# Nanobody mutations against Pseudomonas thioredoxin

Target, thioredoxin from Pseudomonas: MIFTSRGCAACRYARQQLPRLRLPVERLVWIDAQENFGLVQRYEVFQLPALFLVQNGEFFGALHTSLTPADLRQALTEALARAPEELP

Starting design, a 126-residue nanobody: QVQLVESGGGLVQAGGSLRLSCAASGRTSSINMMGWFRQAQGKEREFVATISVSTGRTYYTNSVKGRFTISRDDATNTVYLQMNSLKPEDTAIYYCAASSLYYDRSTGERIFQQYWGQGTQVTVSS

The two are predicted to dock like this:
């Protein structure tokens, strides 16, 4: 899950680059923060873009990482090695 | 408009403690989340801790769990970061940040807006 907005430079970079990367995830789900205030509040989104990992119906929480391929892959690997979290 | 002012940075020996403060002013009623980021020299800014204004729920990056505590005083719109067991790798500029959700009546748009403080230096000597 990836929260973004218009007028966010890092969000524009994420939209252009993340679909081109081979990440250990099945799908990228894009959520416009300004159209989805309920989800922004529920997931307690702090900064954009905000990345959350869901795998096999389990929630692994927020990813706090740079958007470089190496950092993204490491953050995903580390998140999947942790216990699943409670859904917001 | 929201303004954030940090304070409490300084020089401390490894194993020591510091408490950072961030006072929010202006249109604070729309603030959804407040928290802290840090940037070490030559590195990208990284997330440290957040607190939800409405629920008080907290979240921490793994490297600070058990050492740092974020808290908020609702009466003063002030967020604190209590930093214990400090390490040289905690040396960075610490930034207060806030997210705001509001409805812009002039455009009919719902707005997510981010605000940043000026930063306060924390230096941990070995």
């Amino acid at each position: 899950m990836i929260f973004t907005s218009r007028g966010c430079a890092a969000c524009r970079y994420a939209r252009q680059q993340l679909p081109r990367l081979r990440l250990p995830v099945e799908r990228l789900v894009w959520i416009d923060a300004q159209e989805n205030f309920g989800l922004v509040q529920r997931y307690e989104v702090f900064q954009l873009p905000a990345l959350f990992l869901v795998q096999n119906g389990e929630f692994f929480g927020a990813l706090h990482t740079s958007l470089t391929p190496a950092d993204l892959r490491q953050a995903l690997t580390e998140a999947l090695a942790r216990a699943p979290e409670e859904l917001p | 408009q929201v303004q954030l002012v940090e304070s409490g940075g300084g020089l401390v020996q490894a194993g020591g403690s510091l408490r950072l403060s961030c006072a929010a002013s202006g249109r604070t009623s729309s603030i959804n989340m407040m928290g802290w980021f840090r940037q070490a020299q030559g590195k990208e800014r990284e997330f440290v801790a957040t607190i939800s204004v409405s629920t008080g729920r907290t979240y921490y990056t793994n490297s600070v769990k058990g050492r740092f505590t974020i808290s908020r005083d609702d009466a003063t719109n002030t967020v604190y970061l209590q930093m214990n067991s400090l390490k040289p790798e905690d040396t960075a500029i610490y930034y207060c940040a806030a997210s705001s959700l509001y409805y812009d009546r002039s455009t009919g748009e719902r707005i997510f807006q981010q605000y940043w403080g000026q930063g306060t230096q924390v230096t941990v000597s070995s």

The site comprised target Q34, F37, V40 and Q41 in helices, and E44, V45, F46, Q47, L48, H64, S66 and R82 in loops. The nanobody's CDR3 covered the helical patch, CDR2 faced E44, and all three CDRs and the framework surrounded F46. Numbering is sequential along each chain, rather than by an antibody scheme.

Nothing was measured in the lab: every structure and outcome here was computed. Each mutant was built on, and compared with, the running best.

## R57P and L101M

Binder R57 in CDR2 formed a salt bridge with target E44, while L101 in CDR3 packed against target F37, V40 and Q41. Mutating them to proline and methionine scored below the starting design. No reliable pose emerged. Lost charge, a constrained backbone or a poorer hydrophobic fit could each have contributed.

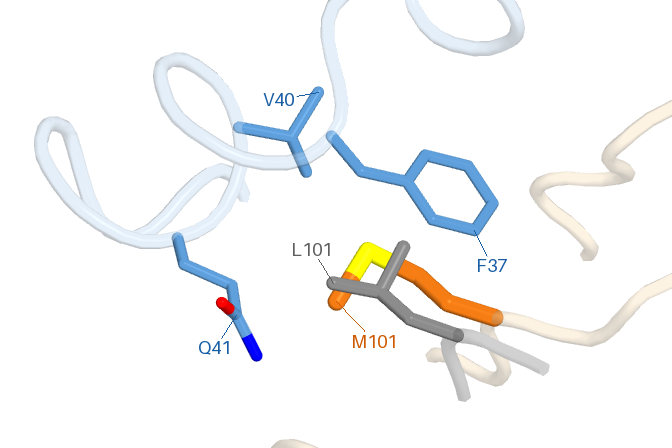
L101M beside target F37, V40 and Q41, with the old side chain gray, the new one orange and target residues blue. Here and below, any dashes link polar atoms that lie close in one sampled model; the description keeps to bonds found in a majority of the models.

## N32H

Binder N32 in CDR1 only grazed target V40, Q41 and V45. Histidine scored above it and was carried forward. H32 packed against both valines and hydrogen-bonded to the V45 backbone, suggesting that the larger ring reached a surface asparagine had left underused.

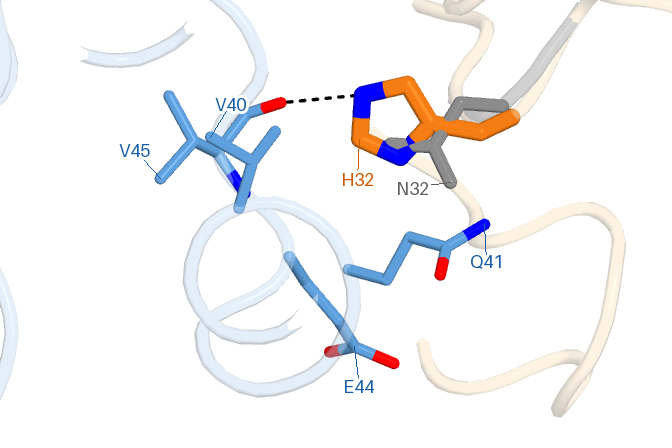
N32H with target V40, Q41, E44 and V45.

## Q114R

In CDR3, binder Q114 lay against target Q47 and hydrogen-bonded to the F46 backbone. The arginine mutant scored about level with the running best and was not kept. It retained Q47 but lost the bond. Binder F47 gained contact with target F46 as binder S99 lost it, so the changes may have offset each other.

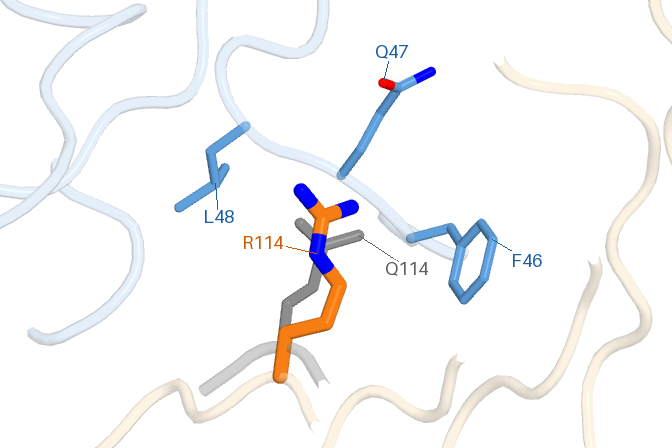
Q114R with target F46, Q47 and L48.

## G35H and T55N

Binder G35 in CDR1 lay just within reach of target F46, and T55 in CDR2 hydrogen-bonded to target E44. Together, G35H and T55N scored far below the running best, with no trustworthy pose. Histidine may have crowded the space beside F46, although the mutation next to E44 could also have been responsible.

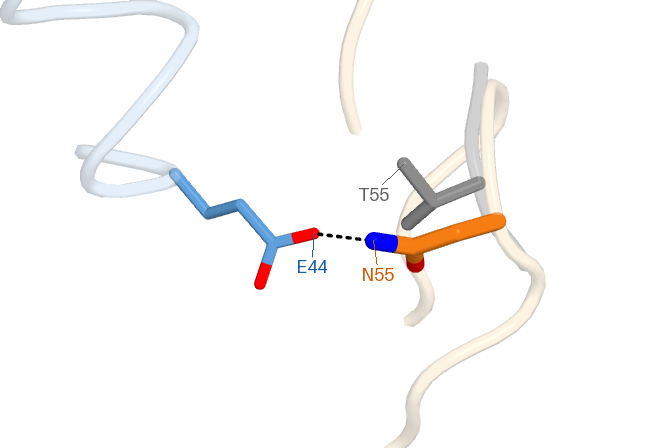
T55N with target E44.

## M33L

Binder M33 in CDR1 rested on target E44 and F46. Leucine left predicted affinity essentially unchanged, and methionine stayed. L33 kept both contacts and added V45, apparently serving as an adequate hydrophobic substitute. Binder F112 spread onto target A33, F46 and Q47, but hydrogen bonds from binder S52 to E44 and F112 to Q34 disappeared.

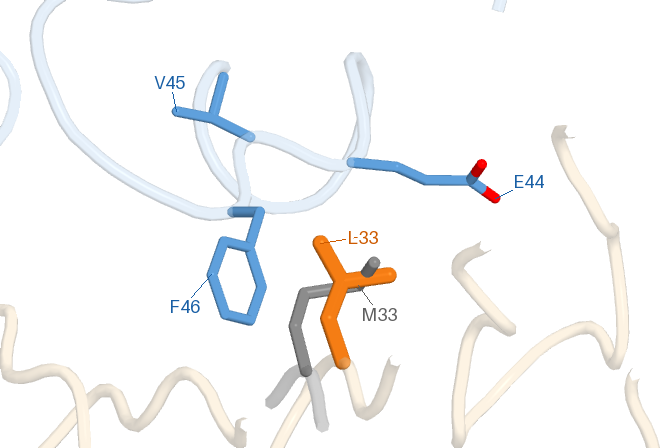
M33L with target E44, V45 and F46.

## A98V and F112A

This mutant changed two CDR3 residues. A98 skimmed target F46, whereas F112 packed against target V40, V45 and L48 and bonded through its backbone to Q34. The pair was expected to reduce affinity greatly and gave no dependable pose. Stripping the ring from a hydrophobic patch was a plausible cause, though not separable from A98V.

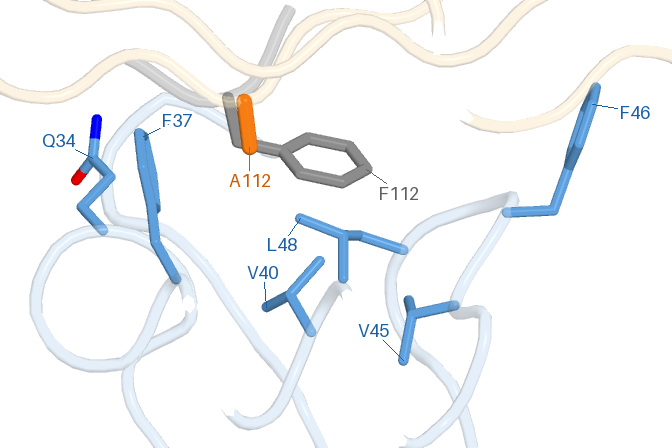
F112A with target Q34, F37, V40, V45, F46 and L48.

## I111V

Binder I111 in CDR3 had only glancing contact with target Q34 and F37. Valine scored above it and joined the running best. Its own contacts remained marginal, while framework F47 gained packing on target F46. The local contacts did not explain the gain.

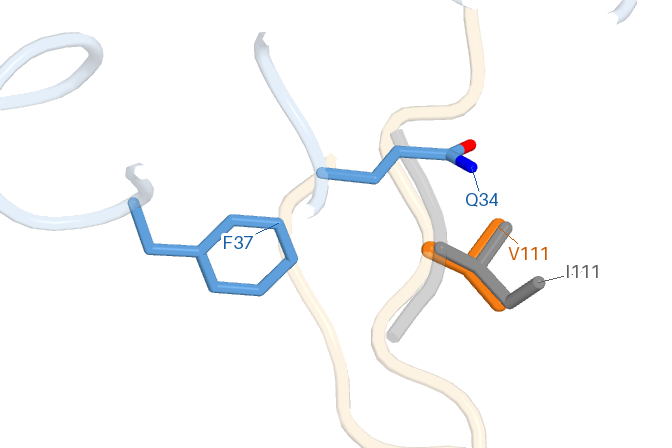
I111V with target Q34 and F37.

## M33V

Binder M33, lying across target E44 and F46, was next shortened to valine. The score fell far below the running best. V33 still touched both residues, but binder H32 lost its packing on V45, and E44 lost its salt bridge to binder R57 and hydrogen bond to Y59. Since leucine was tolerated, valine's short reach or branching near the backbone probably unsettled these neighbors.

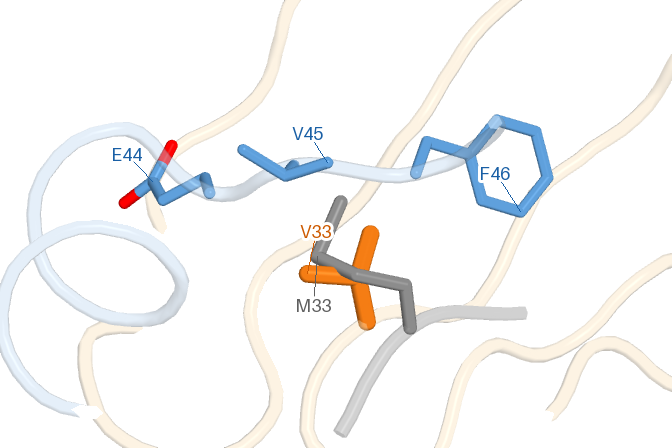
M33V with target E44, V45 and F46.

## H32Y

Binder H32 packed on target V40 and V45 and bonded to the V45 backbone. Tyrosine scored much the same, so histidine remained. Y32 preserved those interactions and reached Q41, while binder F112 lost contact with V45. Either polar aromatic ring seemed to suit this position.

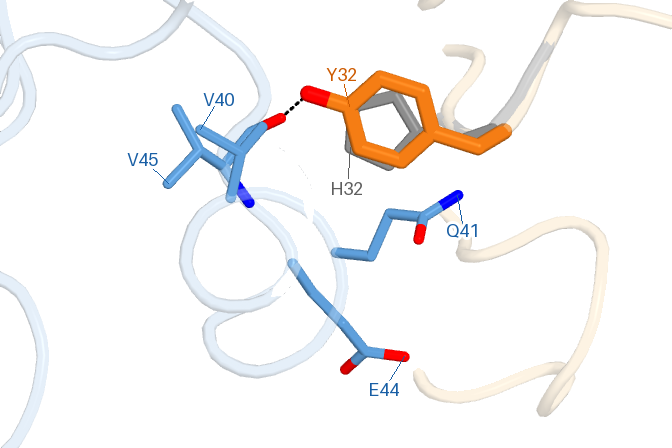
H32Y with target V40, Q41, E44 and V45.

## S99N

Binder S99 in CDR3 brushed target V45 and F46. Asparagine was expected to reduce affinity sharply. Yet N99 packed on F46 and hydrogen-bonded to the backbones of both residues. Binder H32 lost its V45 packing, and the backbone bond to target Q34 passed from binder F112 to R110. The larger side chain may have made its bonds at the expense of the surrounding fit.

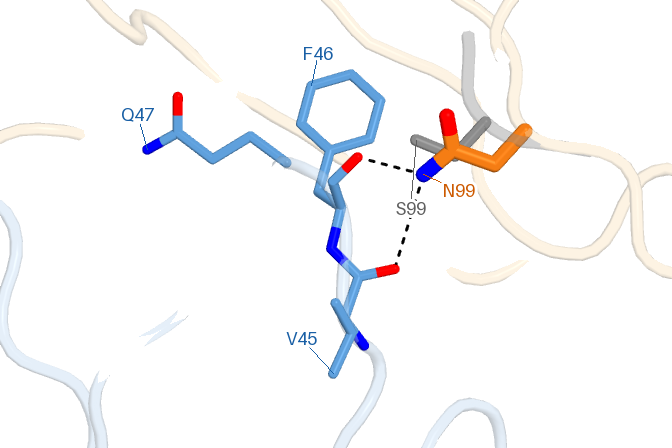
S99N with target V45, F46 and Q47.

## A98K and S99A

Binder A98 lightly touched target F46, and S99 lightly touched V45 and F46. With lysine and alanine in their places, the mutant scored on a par with the running best and was set aside. K98 stayed marginal, perhaps pointing away, while A99 packed on F46 and binder H32 lost its V45 packing. This was consistent with position 99 needing a small residue more than a hydroxyl.

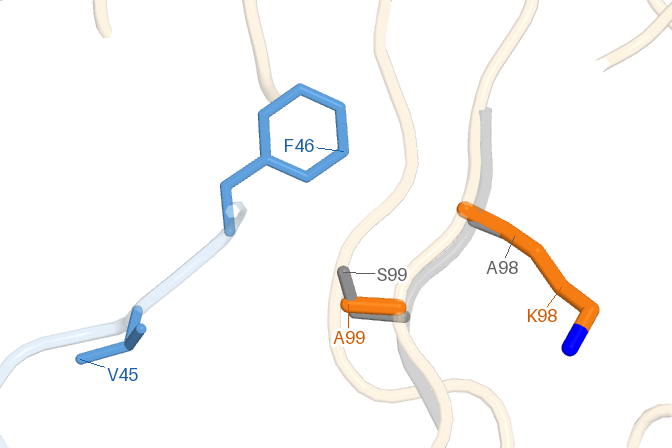
S99A and A98K with target V45 and F46.

## R57W

Binder R57 both packed against target E44 and paired with its charge. Tryptophan scored below the running best. It kept the packing but could not form the salt bridge, a likely cost. Other contacts also moved: binder Y59 replaced F47 at target H64, H32 traded packing on V45 for Q41, and S52 lost its packing on E44.

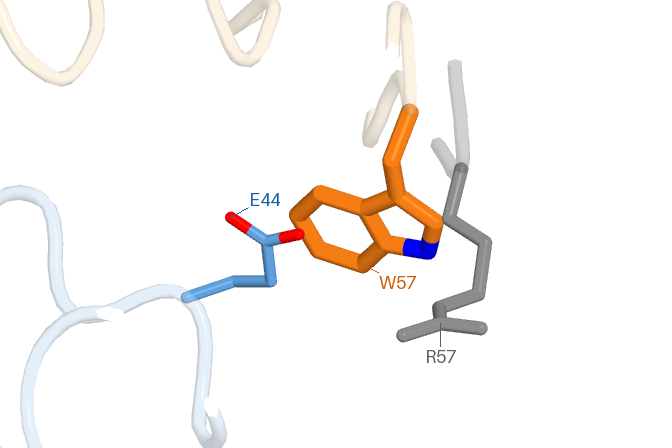
R57W with target E44.

## T50S and Q114V

Binder T50 in CDR2 packed on target F46, and Q114 bonded to that residue's backbone. T50S with Q114V was expected to enhance affinity, and both were carried forward. S50 still touched F46, while V114 gave up the bond and only grazed F46 and Q47. Smaller side chains may have eased the fit around F46, but neither mutation could be credited alone.

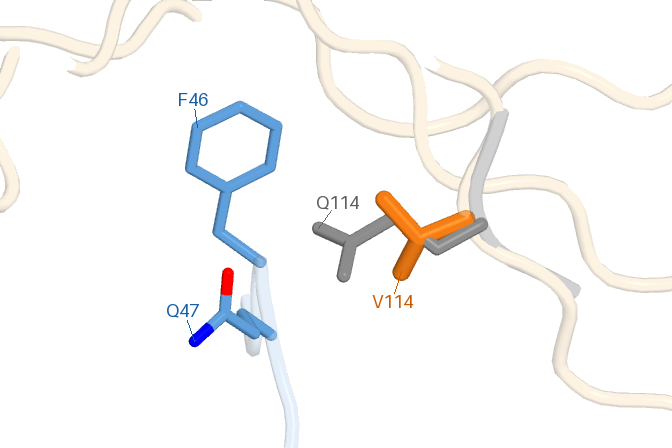
Q114V with target F46 and Q47.

## S52A

Binder S52 in CDR2 touched target E44 and hydrogen-bonded to it. Alanine made no appreciable difference to the score and was not adopted. The packing survived without the bond, which was probably dispensable because E44 had other partners in CDR2.

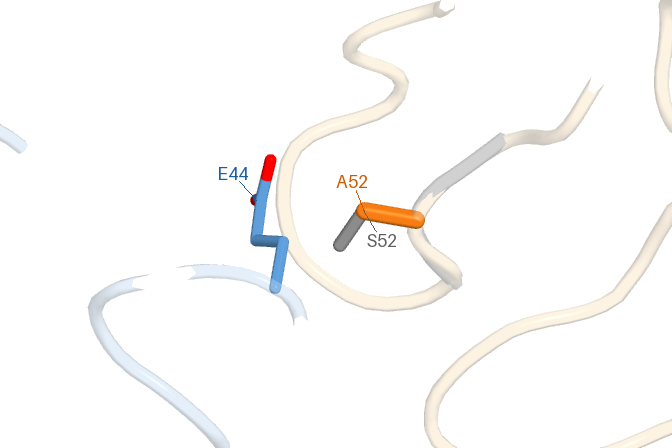
S52A with target E44.

## V114R

Binder V114, at the fringe of target F46 and Q47, was changed to arginine. This mutant scored below the running best. R114 packed on Q47, but binder H32 lost V40 and S99 lost its packing on F46. Arginine had earlier matched glutamine, so both results fitted a preference for compact valine over long polar side chains.

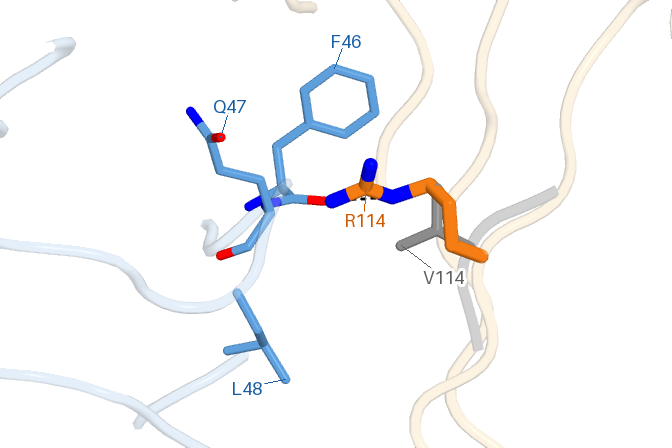
V114R with target F46, Q47 and L48.

## G35Y and F112D

Binder G35 sat at the edge of target F46, and F112 covered target V40, V45 and L48 while its backbone bonded to Q34. Introducing tyrosine and aspartate put the score far below the running best, and no convincing pose was found. Bulk beside F46 and a charge against a hydrophobic patch were both plausible liabilities.

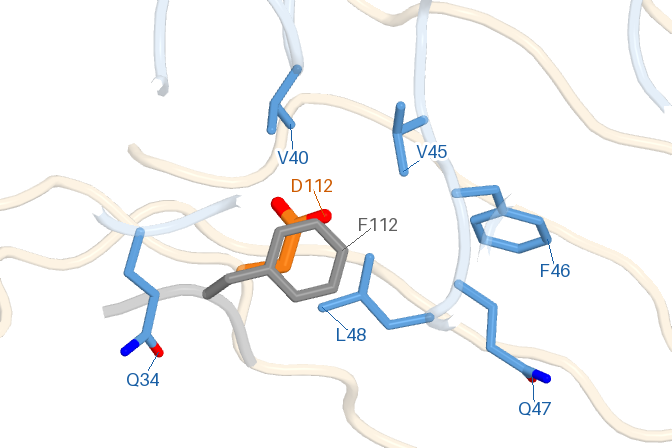
F112D laid onto the earlier design's pose, with target Q34, V40, V45, F46, Q47 and L48.

## V111I

Binder V111, in faint contact with target Q34 and F37, was returned to isoleucine. The reversion scored about the same, and valine stayed. Contacts were unchanged, suggesting that valine's earlier advantage depended on its background or was not robust.

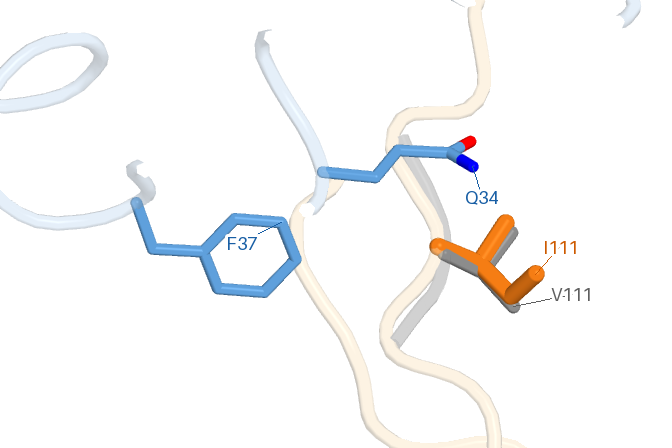
V111I with target Q34 and F37.

## Y102L and R110F

Two CDR3 residues faced target F37, Y102 loosely and R110 packed against it. Y102L with R110F was expected to reduce affinity. Both new residues kept similar contacts, and binder V114 gained Q47, but H32 lost V40 and F112 lost its backbone bond to Q34. The pair may have shifted the loop without improving its fit to F37.

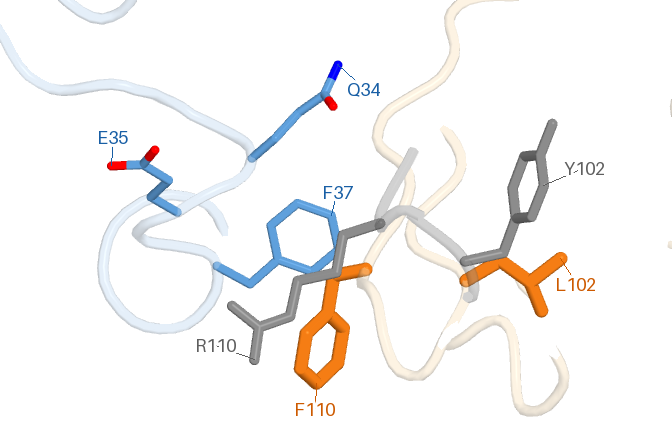
R110F and Y102L with target Q34, E35 and F37.

## G35K and L101N

Binder G35 was barely in contact with target F46, while L101 lay against target F37, V40 and Q41. The lysine and asparagine mutant scored far below the running best and lacked a reliable pose. Lysine may have crowded F46, and polar asparagine was probably a poor substitute on a largely hydrophobic patch.

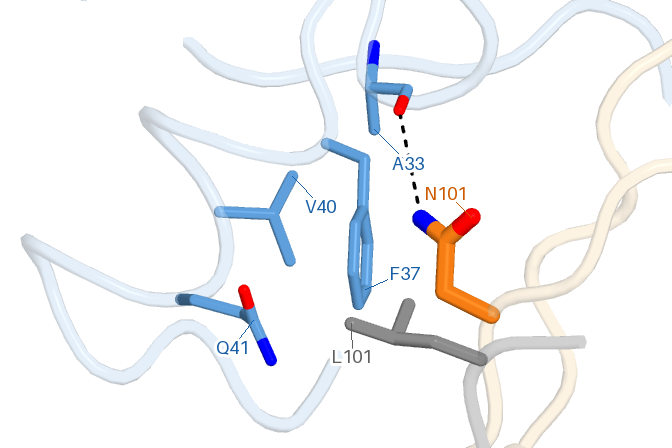
L101N with target A33, F37, V40 and Q41.

## The overall best design

The best design carried N32H, T50S, I111V and Q114V. It scored far above the start, and its interface was predicted with moderate confidence.

Final sequence: QVQLVESGGGLVQAGGSLRLSCAASGRTSSIHMMGWFRQAQGKEREFVASISVSTGRTYYTNSVKGRFTISRDDATNTVYLQMNSLKPEDTAIYYCAASSLYYDRSTGERVFQVYWGQGTQVTVSS

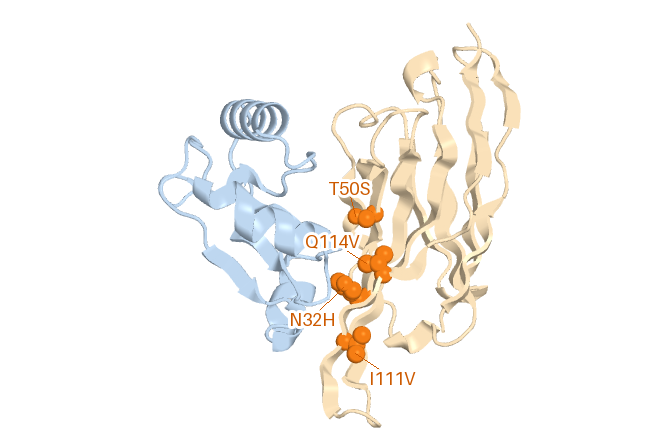
The whole final complex, with the target pale blue, the binder pale orange and side chains that differ from the start as orange spheres.

## What the predictions favor

The predictions favored a close fit around target F46, supplied by binder M33, F37, F47, S50, A97 and S99. Position 33 accepted methionine or leucine but not valine, and position 99 appeared to need a small side chain. Every mutant enlarging G35 scored far lower, though each carried a second mutation.

Hydrophobic binder residues covered the neighboring patches: L101 on target F37, V40 and Q41, and F112 on V40, V45 and L48. Both looked worth preserving, although they too were changed only in pairs. At binder position 32, histidine or tyrosine could pack on V40 and bond to the V45 backbone.

Target E44 was met by polar binder residues S52, T55, R57 and Y59. The S52 hydroxyl was expendable, whereas arginine was preferred to tryptophan at 57, even though the final model showed packing there without a salt bridge. At binder position 114, valine was favored over arginine.

The mutations to avoid were those that appeared to crowd F46, removed hydrophobic cover or disturbed neighboring contacts. As S99N showed, extra hydrogen bonds alone did not raise predicted affinity.